Engineer: The target is a catechol 2,3-dioxygenase-like lactoylglutathione lyase family enzyme from Actinomycetota.

Target sequence: MKLRLHHVNVVSDDMEELHSFYRDVLGLETAPLPPMIEHLGHQNDRTESEDDGKWKANVAFFNADGKDELQIHAGRRQAYLGARMGHAINPLLTGHFAFRTDDLDAVRKHLTEAGIPFSDYGEWAVKDWDQIFLTDPAGNVIEIHEVMS

Starting minibinder: MLTLSERVEILEEGGEAFERILDIAEAASKFADKDEKHEMFRLGFMGENLYLELEDMVADDDDDDEYFEELFEALREAKEEFEEKFGELAEQN

Predicted complex (target, then binder):
Amino acid sequence: MKLRLHHVNVVSDDMEELHSFYRDVLGLETAPLPPMIEHLGHQNDRTESEDDGKWKANVAFFNADGKDELQIHAGRRQAYLGARMGHAINPLLTGHFAFRTDDLDAVRKHLTEAGIPFSDYGEWAVKDWDQIFLTDPAGNVIEIHEVMS
Amino acid sequence: MLTLSERVEILEEGGEAFERILDIAEAASKFADKDEKHEMFRLGFMGENLYLELEDMVADDDDDDEYFEELFEALREAKEEFEEKFGELAEQN
């Protein structure tokens, strides 16, 4: 079982401020957003496309290592949807760290055999990402995902 | 210009639309396949963001009424699309 750090998710109730901090204060380069995520319209002057007329995803991705392999995922705090869809851990409430693996089923099996609970979201937030979430003994939220093809 | 009472009424209607999305998401998630769960997340994430922005604008006394009404209309449209796509799936209980 091999895990590699992929991203850190940070959350805010004020996305304009959070986005500006990472882009303008820290100077990180933006990375492409998944096409399925849209921002609310009050940030439309900051979007890449004003022509589609759709609400933009309330998220921003940044490259953190200069090689597009380690990212910051900045997103609007979400309190309700995951819980109502039946997930015990809400990764969009307080943020999380994320690892990528080539074999998520092996991770699921290992965690189950060890008696470690996890929330199994499957493919939901990012197209082709199979995702689970767990907490470490200190309560920090961890994502582990595999990119499916 | 909207009055405070009108803003609160619109926010309450937005909350009902968002709660309808959440009710459907809860019921339909038990039966949804991966593509349906992905689409539920896309629309539900948008709906939650829209509702929270309406809530923030009332709390912050933000008087951009045109934007406020635009957010409400977008939330109502998201709820209607959610019902269209997942309403029958939610009724399989």

Analyst: All structures and outcomes here are computed predictions about the interface, not measurements.

Engineer: What does H38Y do? The binder's His38 rests against target Met36 and Lys127 and hydrogen-bonds to the Trp124 backbone.

Analyst: It scores about level with the start, which remains the best design so far. Tyrosine lies against target Met36, Glu123 and Trp124, so its larger surface may offset the lost hydrogen bond.

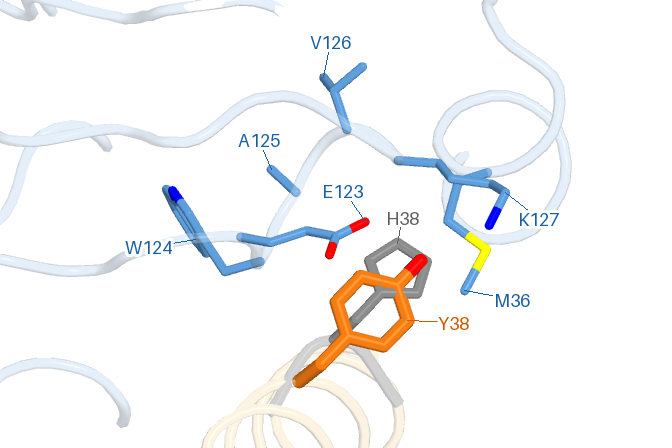
H38Y near target Met36, Glu123 and Trp124, with the old side chain gray, the new one orange and target residues blue. These views use one predicted model apiece and draw its polar contacts as dashes; the text follows the consensus of the predictions, so the two can differ.

Engineer: And L22N/S29A/H38Y? Besides His38, this changes Leu22, against target Tyr80, Leu81 and Arg84, and Ser29, against target Met85.

Analyst: This candidate is predicted to improve binding and becomes the best design so far. The binder shifts, helix 1 gives up its salt bridges to target Arg84, and Asn22 hydrogen-bonds to that arginine. Ala29 still meets Met85, while Tyr38 covers Met36 and the target's Glu123 loop. H38Y alone is neutral, so the gain probably needs at least one of the other mutations.

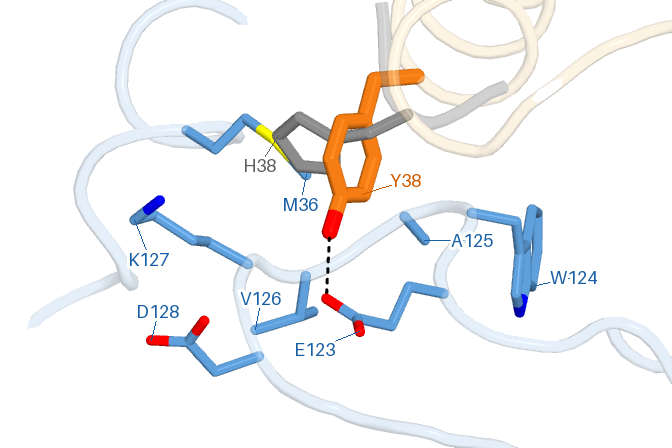
H38Y beside target Met36, Glu123, Trp124, Ala125 and Lys127.

Engineer: What about E48T/Y67Q? Glu48 touches target Gln78, bonds to the Ala79 backbone and forms a salt bridge with Arg84. Tyr67 contacts target Asn44 and Arg46.

Analyst: The pair is predicted to be severely damaging, with no reliable binding position. Threonine lacks glutamate's reach and charge, a plausible cause, though Y67Q may contribute.

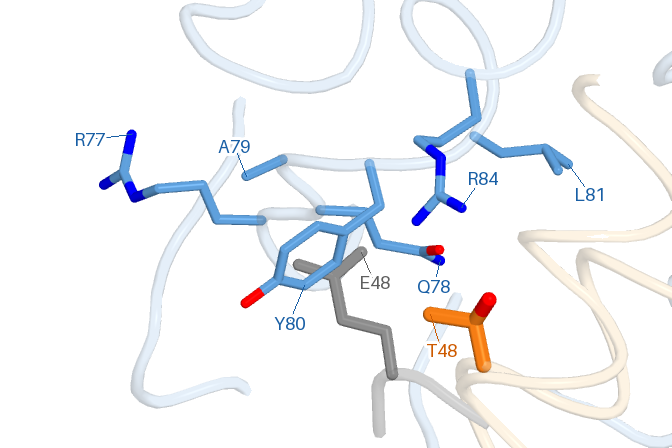
E48T near target Gln78, Ala79 and Arg84.

Engineer: Y38V/F41Y changes helix 2. Tyr38 covers target Met36 and the Glu123 loop, and Phe41 sits among target Leu40, Leu81, Trp124 and Ala125.

Analyst: Expect a much weaker binder. The binder moves, Val38 only grazes target Glu123, and Tyr41 leaves the leucines and hydrogen-bonds to His87. A hydroxyl may suit that greasy pocket poorly, and valine probably covers too little.

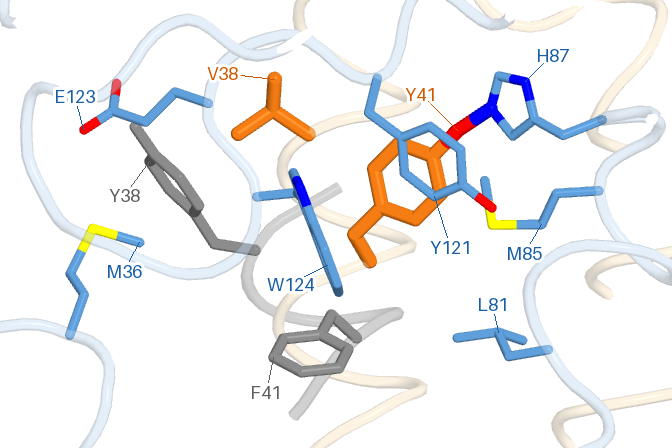
F41Y and Y38V near target Met36, Met85, His87 and Trp124.

Engineer: How does Y38D/L50M/Y67F fare? Tyr38 and Tyr67 start from the same contacts, and Leu50 brushes target Asn44.

Analyst: It scores far below the best design so far. In a shifted arrangement, neither Asp38 nor Met50 holds a contact, and Phe67 keeps only target Arg46. Aspartate may be unwelcome near target Glu123, but the effects can't be separated.

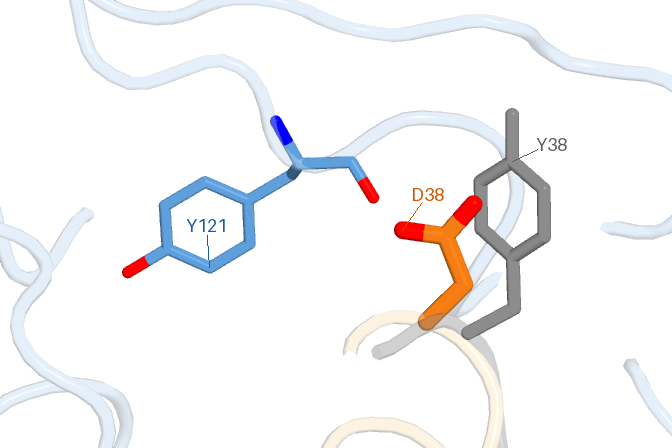
Y38D near target Tyr121, with the old binder laid onto the new pose.

Engineer: Take E48P/L52F. Glu48 links to target Gln78, Ala79 and Arg84, while Leu52 just reaches target Arg76.

Analyst: These are predicted to impair binding greatly, and the complex becomes uncertain. Proline removes the charge and probably disrupts helix 2.

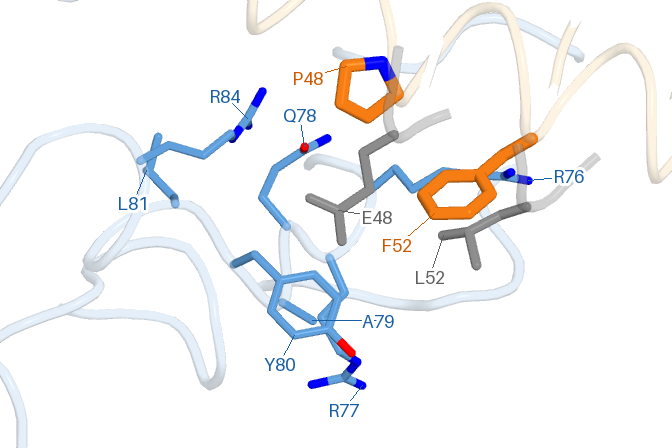
E48P and L52F near target Arg76, Gln78, Ala79 and Arg84.

Engineer: What about A29P? Ala29 lies in a binder loop, against target Met85.

Analyst: This is predicted to be advantageous and is carried forward. Pro29 makes no lasting contact itself, but the binder's Lys30 now reaches target Gly86, and its Met40 and Phe41 meet target Met85. Proline may set the loop in a shape that positions nearby residues better.

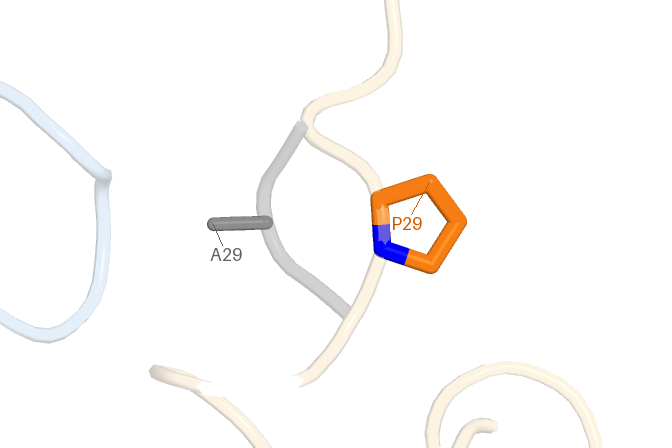
A29P, with the old binder laid onto the new pose and no target residue close enough to draw.

Engineer: And K34Y/M46I? Lys34 forms a salt bridge with target Glu123, and Met46 skims target Leu40.

Analyst: The candidate is predicted to bind more tightly and is the new best design so far. Tyr34 spreads across target Glu123, Trp124 and Lys127, and the binder's Lys37 gains a bond to the Glu123 backbone. Ile46 remains marginal, so the ring is the likelier cause, though neither mutation appears alone.

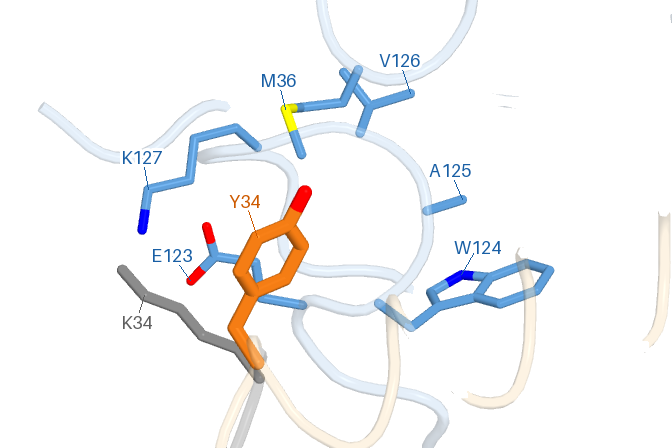
K34Y beside target Glu123, Trp124 and Lys127.

Engineer: What happens with F18L/Y34R/F41M? Phe18 leans on target Tyr80, Tyr34 covers the Glu123 loop, and Phe41 fills its pocket, now including target Met85.

Analyst: Predicted binding is far weaker, and no dependable placement emerges. Losing aromatic surface at all these sites probably costs too much packing.

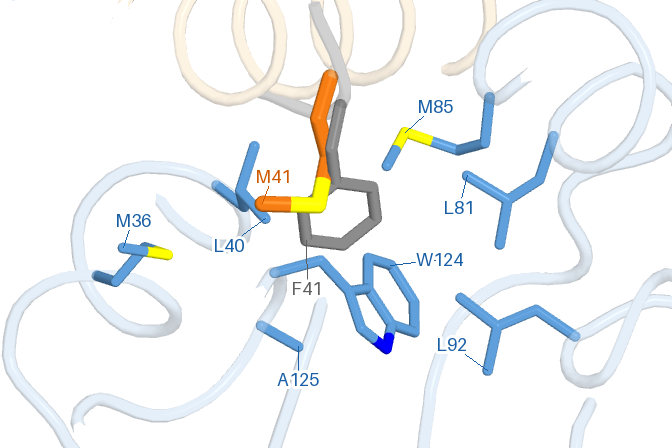
F41M among target Leu40, Leu81, Met85, Trp124 and Ala125.

Engineer: How about A25I? Ala25, on helix 1, touches target Arg84.

Analyst: It is predicted to impair binding sharply. Ile25 still touches the arginine, but the binder's Asn22 loses its packing on target Tyr80 and Arg84, and Glu26 leaves target Ala83. The extra bulk seems to wedge helix 1 away.

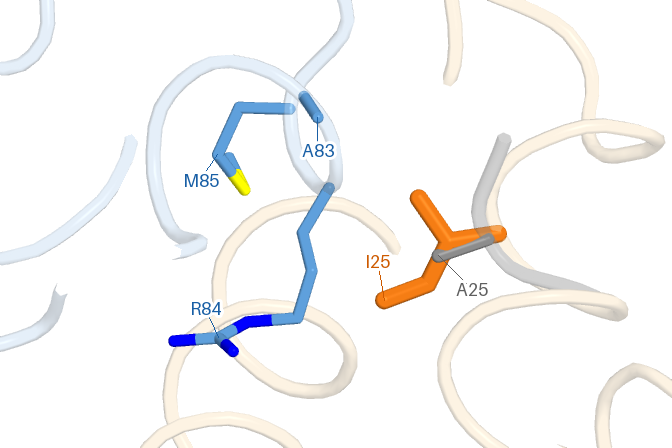
A25I beside target Ala83, Arg84 and Met85.

Engineer: Consider Y38V/E53W/L71Y. Tyr38 now touches target Met36 and Ala125 and bonds to the Met36 backbone. Glu53 grazes target Arg76, and Leu71 rests on target Trp55.

Analyst: This is expected to be a much weaker binder, although Trp53 and Tyr71 both engage target Trp55. Val38 keeps only its packing on Met36, a loss the added contacts may fail to repay.

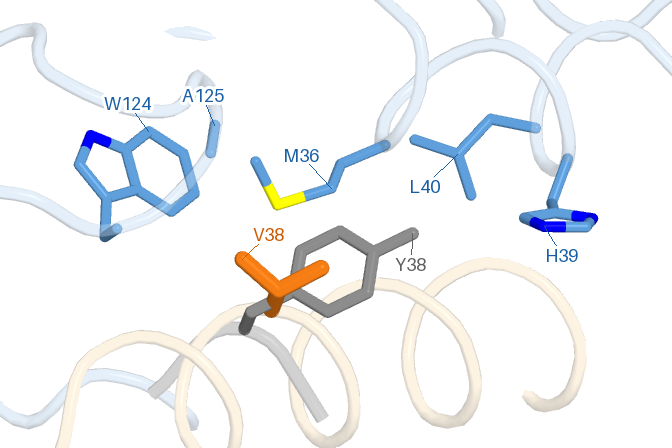
Y38V near target Met36, Trp124 and Ala125.

Engineer: And A25V/F45I/E53K? Ala25 meets target Arg84, Glu53 is near Arg76, and Phe45 nestles among target Leu40, Asn58, Val59 and Gln78.

Analyst: The score falls far below the best design so far, without a credible complex. Valine may crowd Arg84, isoleucine may underfill the ring's site, and lysine brings positive charge near Arg76.

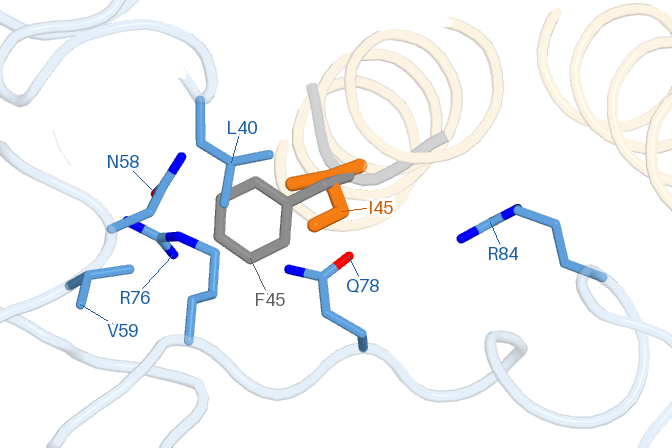
F45I among target Leu40, Asn58, Val59 and Gln78.

Engineer: What does F41V/E48N do? It changes Phe41 in the hydrophobic pocket and Glu48, the partner of target Gln78, Ala79 and Arg84.

Analyst: It is predicted to bind much more weakly. Val41 loses target Leu81 and Ala125, while Asn48 bonds to Gln78 and the Arg77 backbone but forms no salt bridge. Both replacements look too short.

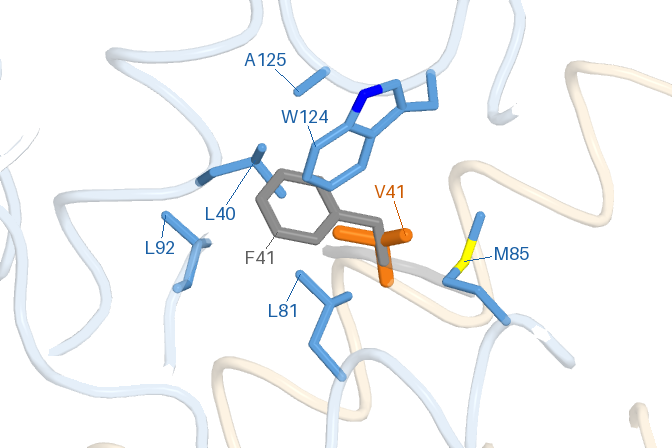
F41V among target Leu40, Leu81, Met85 and Trp124.

Engineer: What about E26L? Glu26 lies against target Ala83.

Analyst: It is predicted to be tolerated, with no real gain, so Glu26 stays. Leucine hardly reaches the alanine, suggesting that this contact contributes little.

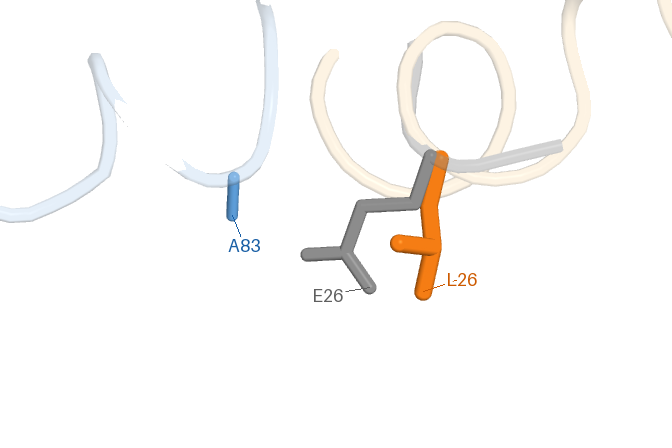
E26L beside target Ala83.

Engineer: And N22L/L71S/F86Y? Asn22 touches target Tyr80 and hydrogen-bonds to Arg84, Leu71 rests on target Trp55, and Phe86 has no stable target contact.

Analyst: Together they are predicted to be very damaging. The binder shifts and helix 1 regains its original salt bridges to target Arg84, but Ala25 loses that residue. Ser71 leaves Trp55, and Tyr86 stays off the interface. Position 22 may govern how the helix sits, though the lost Trp55 packing could also matter.

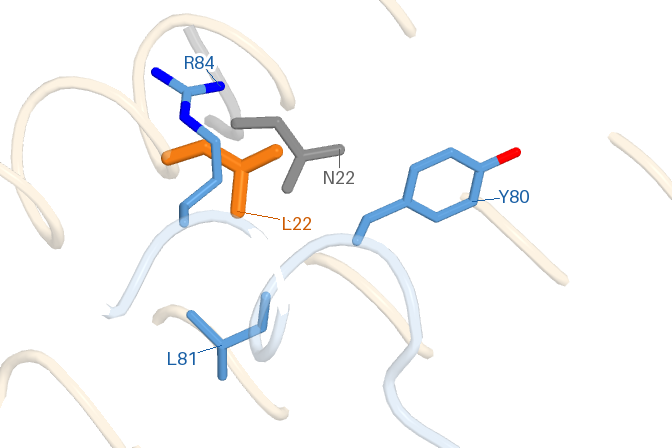
N22L near target Tyr80, Leu81 and Arg84.

Engineer: How does A25Y/F45T/D56W do? Ala25 meets target Arg84, Phe45 occupies the site by target Val59, and Asp56 pairs with target Arg76.

Analyst: It scores far lower, and the binder's placement is unresolved. Crowding at 25, a missing ring at 45 and a lost charge pair could each contribute.

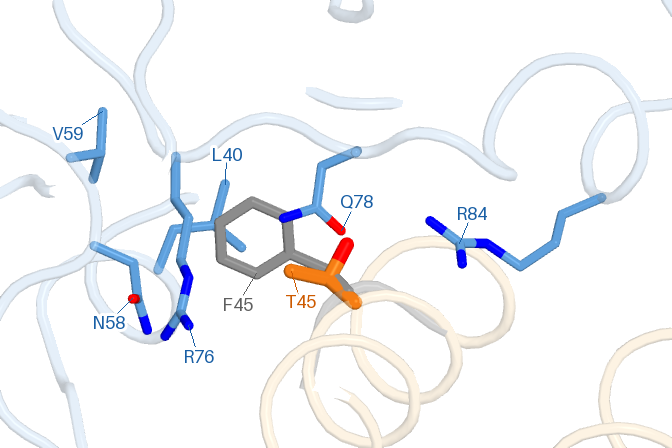
F45T among target Leu40, Asn58, Val59 and Gln78.

Engineer: And E26R/L50P? Glu26 touches target Ala83, and Leu50 now lies on target Trp55.

Analyst: A much weaker binder is expected, with no trustworthy complex. Proline probably distorts helix 2, and arginine may be repelled by target Arg84.

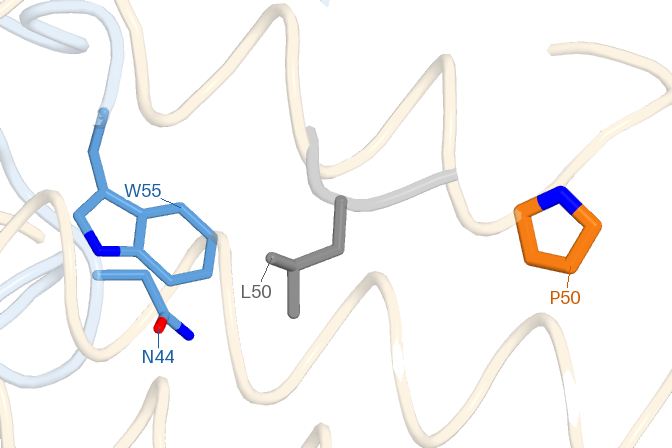
L50P near target Asn44 and Trp55, with the variant laid onto the earlier design's pose.

Engineer: Which design is best overall?

Analyst: The one carrying L22N/S29P/K34Y/H38Y/M46I. It scores far above the start, with a confidently predicted interface.

Its sequence: MLTLSERVEILEEGGEAFERINDIAEAAPKFADYDEKYEMFRLGFIGENLYLELEDMVADDDDDDEYFEELFEALREAKEEFEEKFGELAEQN

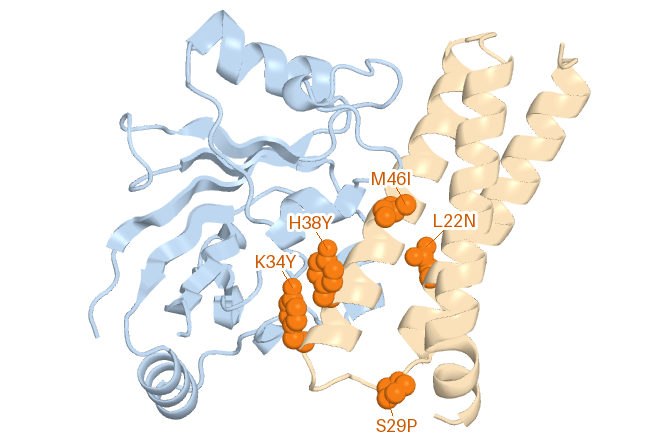
The final complex, with the target pale blue, the binder pale orange and side chains that differ from the start as orange spheres.

Engineer: What does this target want from a binder?

Analyst: The predictions favor an aromatic face on helix 2: Tyr34 over the target's Glu123 loop, Tyr38 by Met36, Phe41 in the pocket around Leu81 and Trp124, and Phe45 near Val59. They favor polar partners for the target's arginines, with the binder's Glu48 and Asn22 at Arg84 and Asp56 at Arg76. The binder's Leu50, Tyr67 and Leu71 give hydrophobic cover to target Trp55. Much of this is inferred from combined mutations.

Single mutations support a small residue at binder position 25 and proline at loop position 29, while position 26 accepts glutamate or leucine. The predictions argue against bulk at 25, shrinking the aromatic residues, shortening and neutralizing Glu48, or putting proline inside helix 2.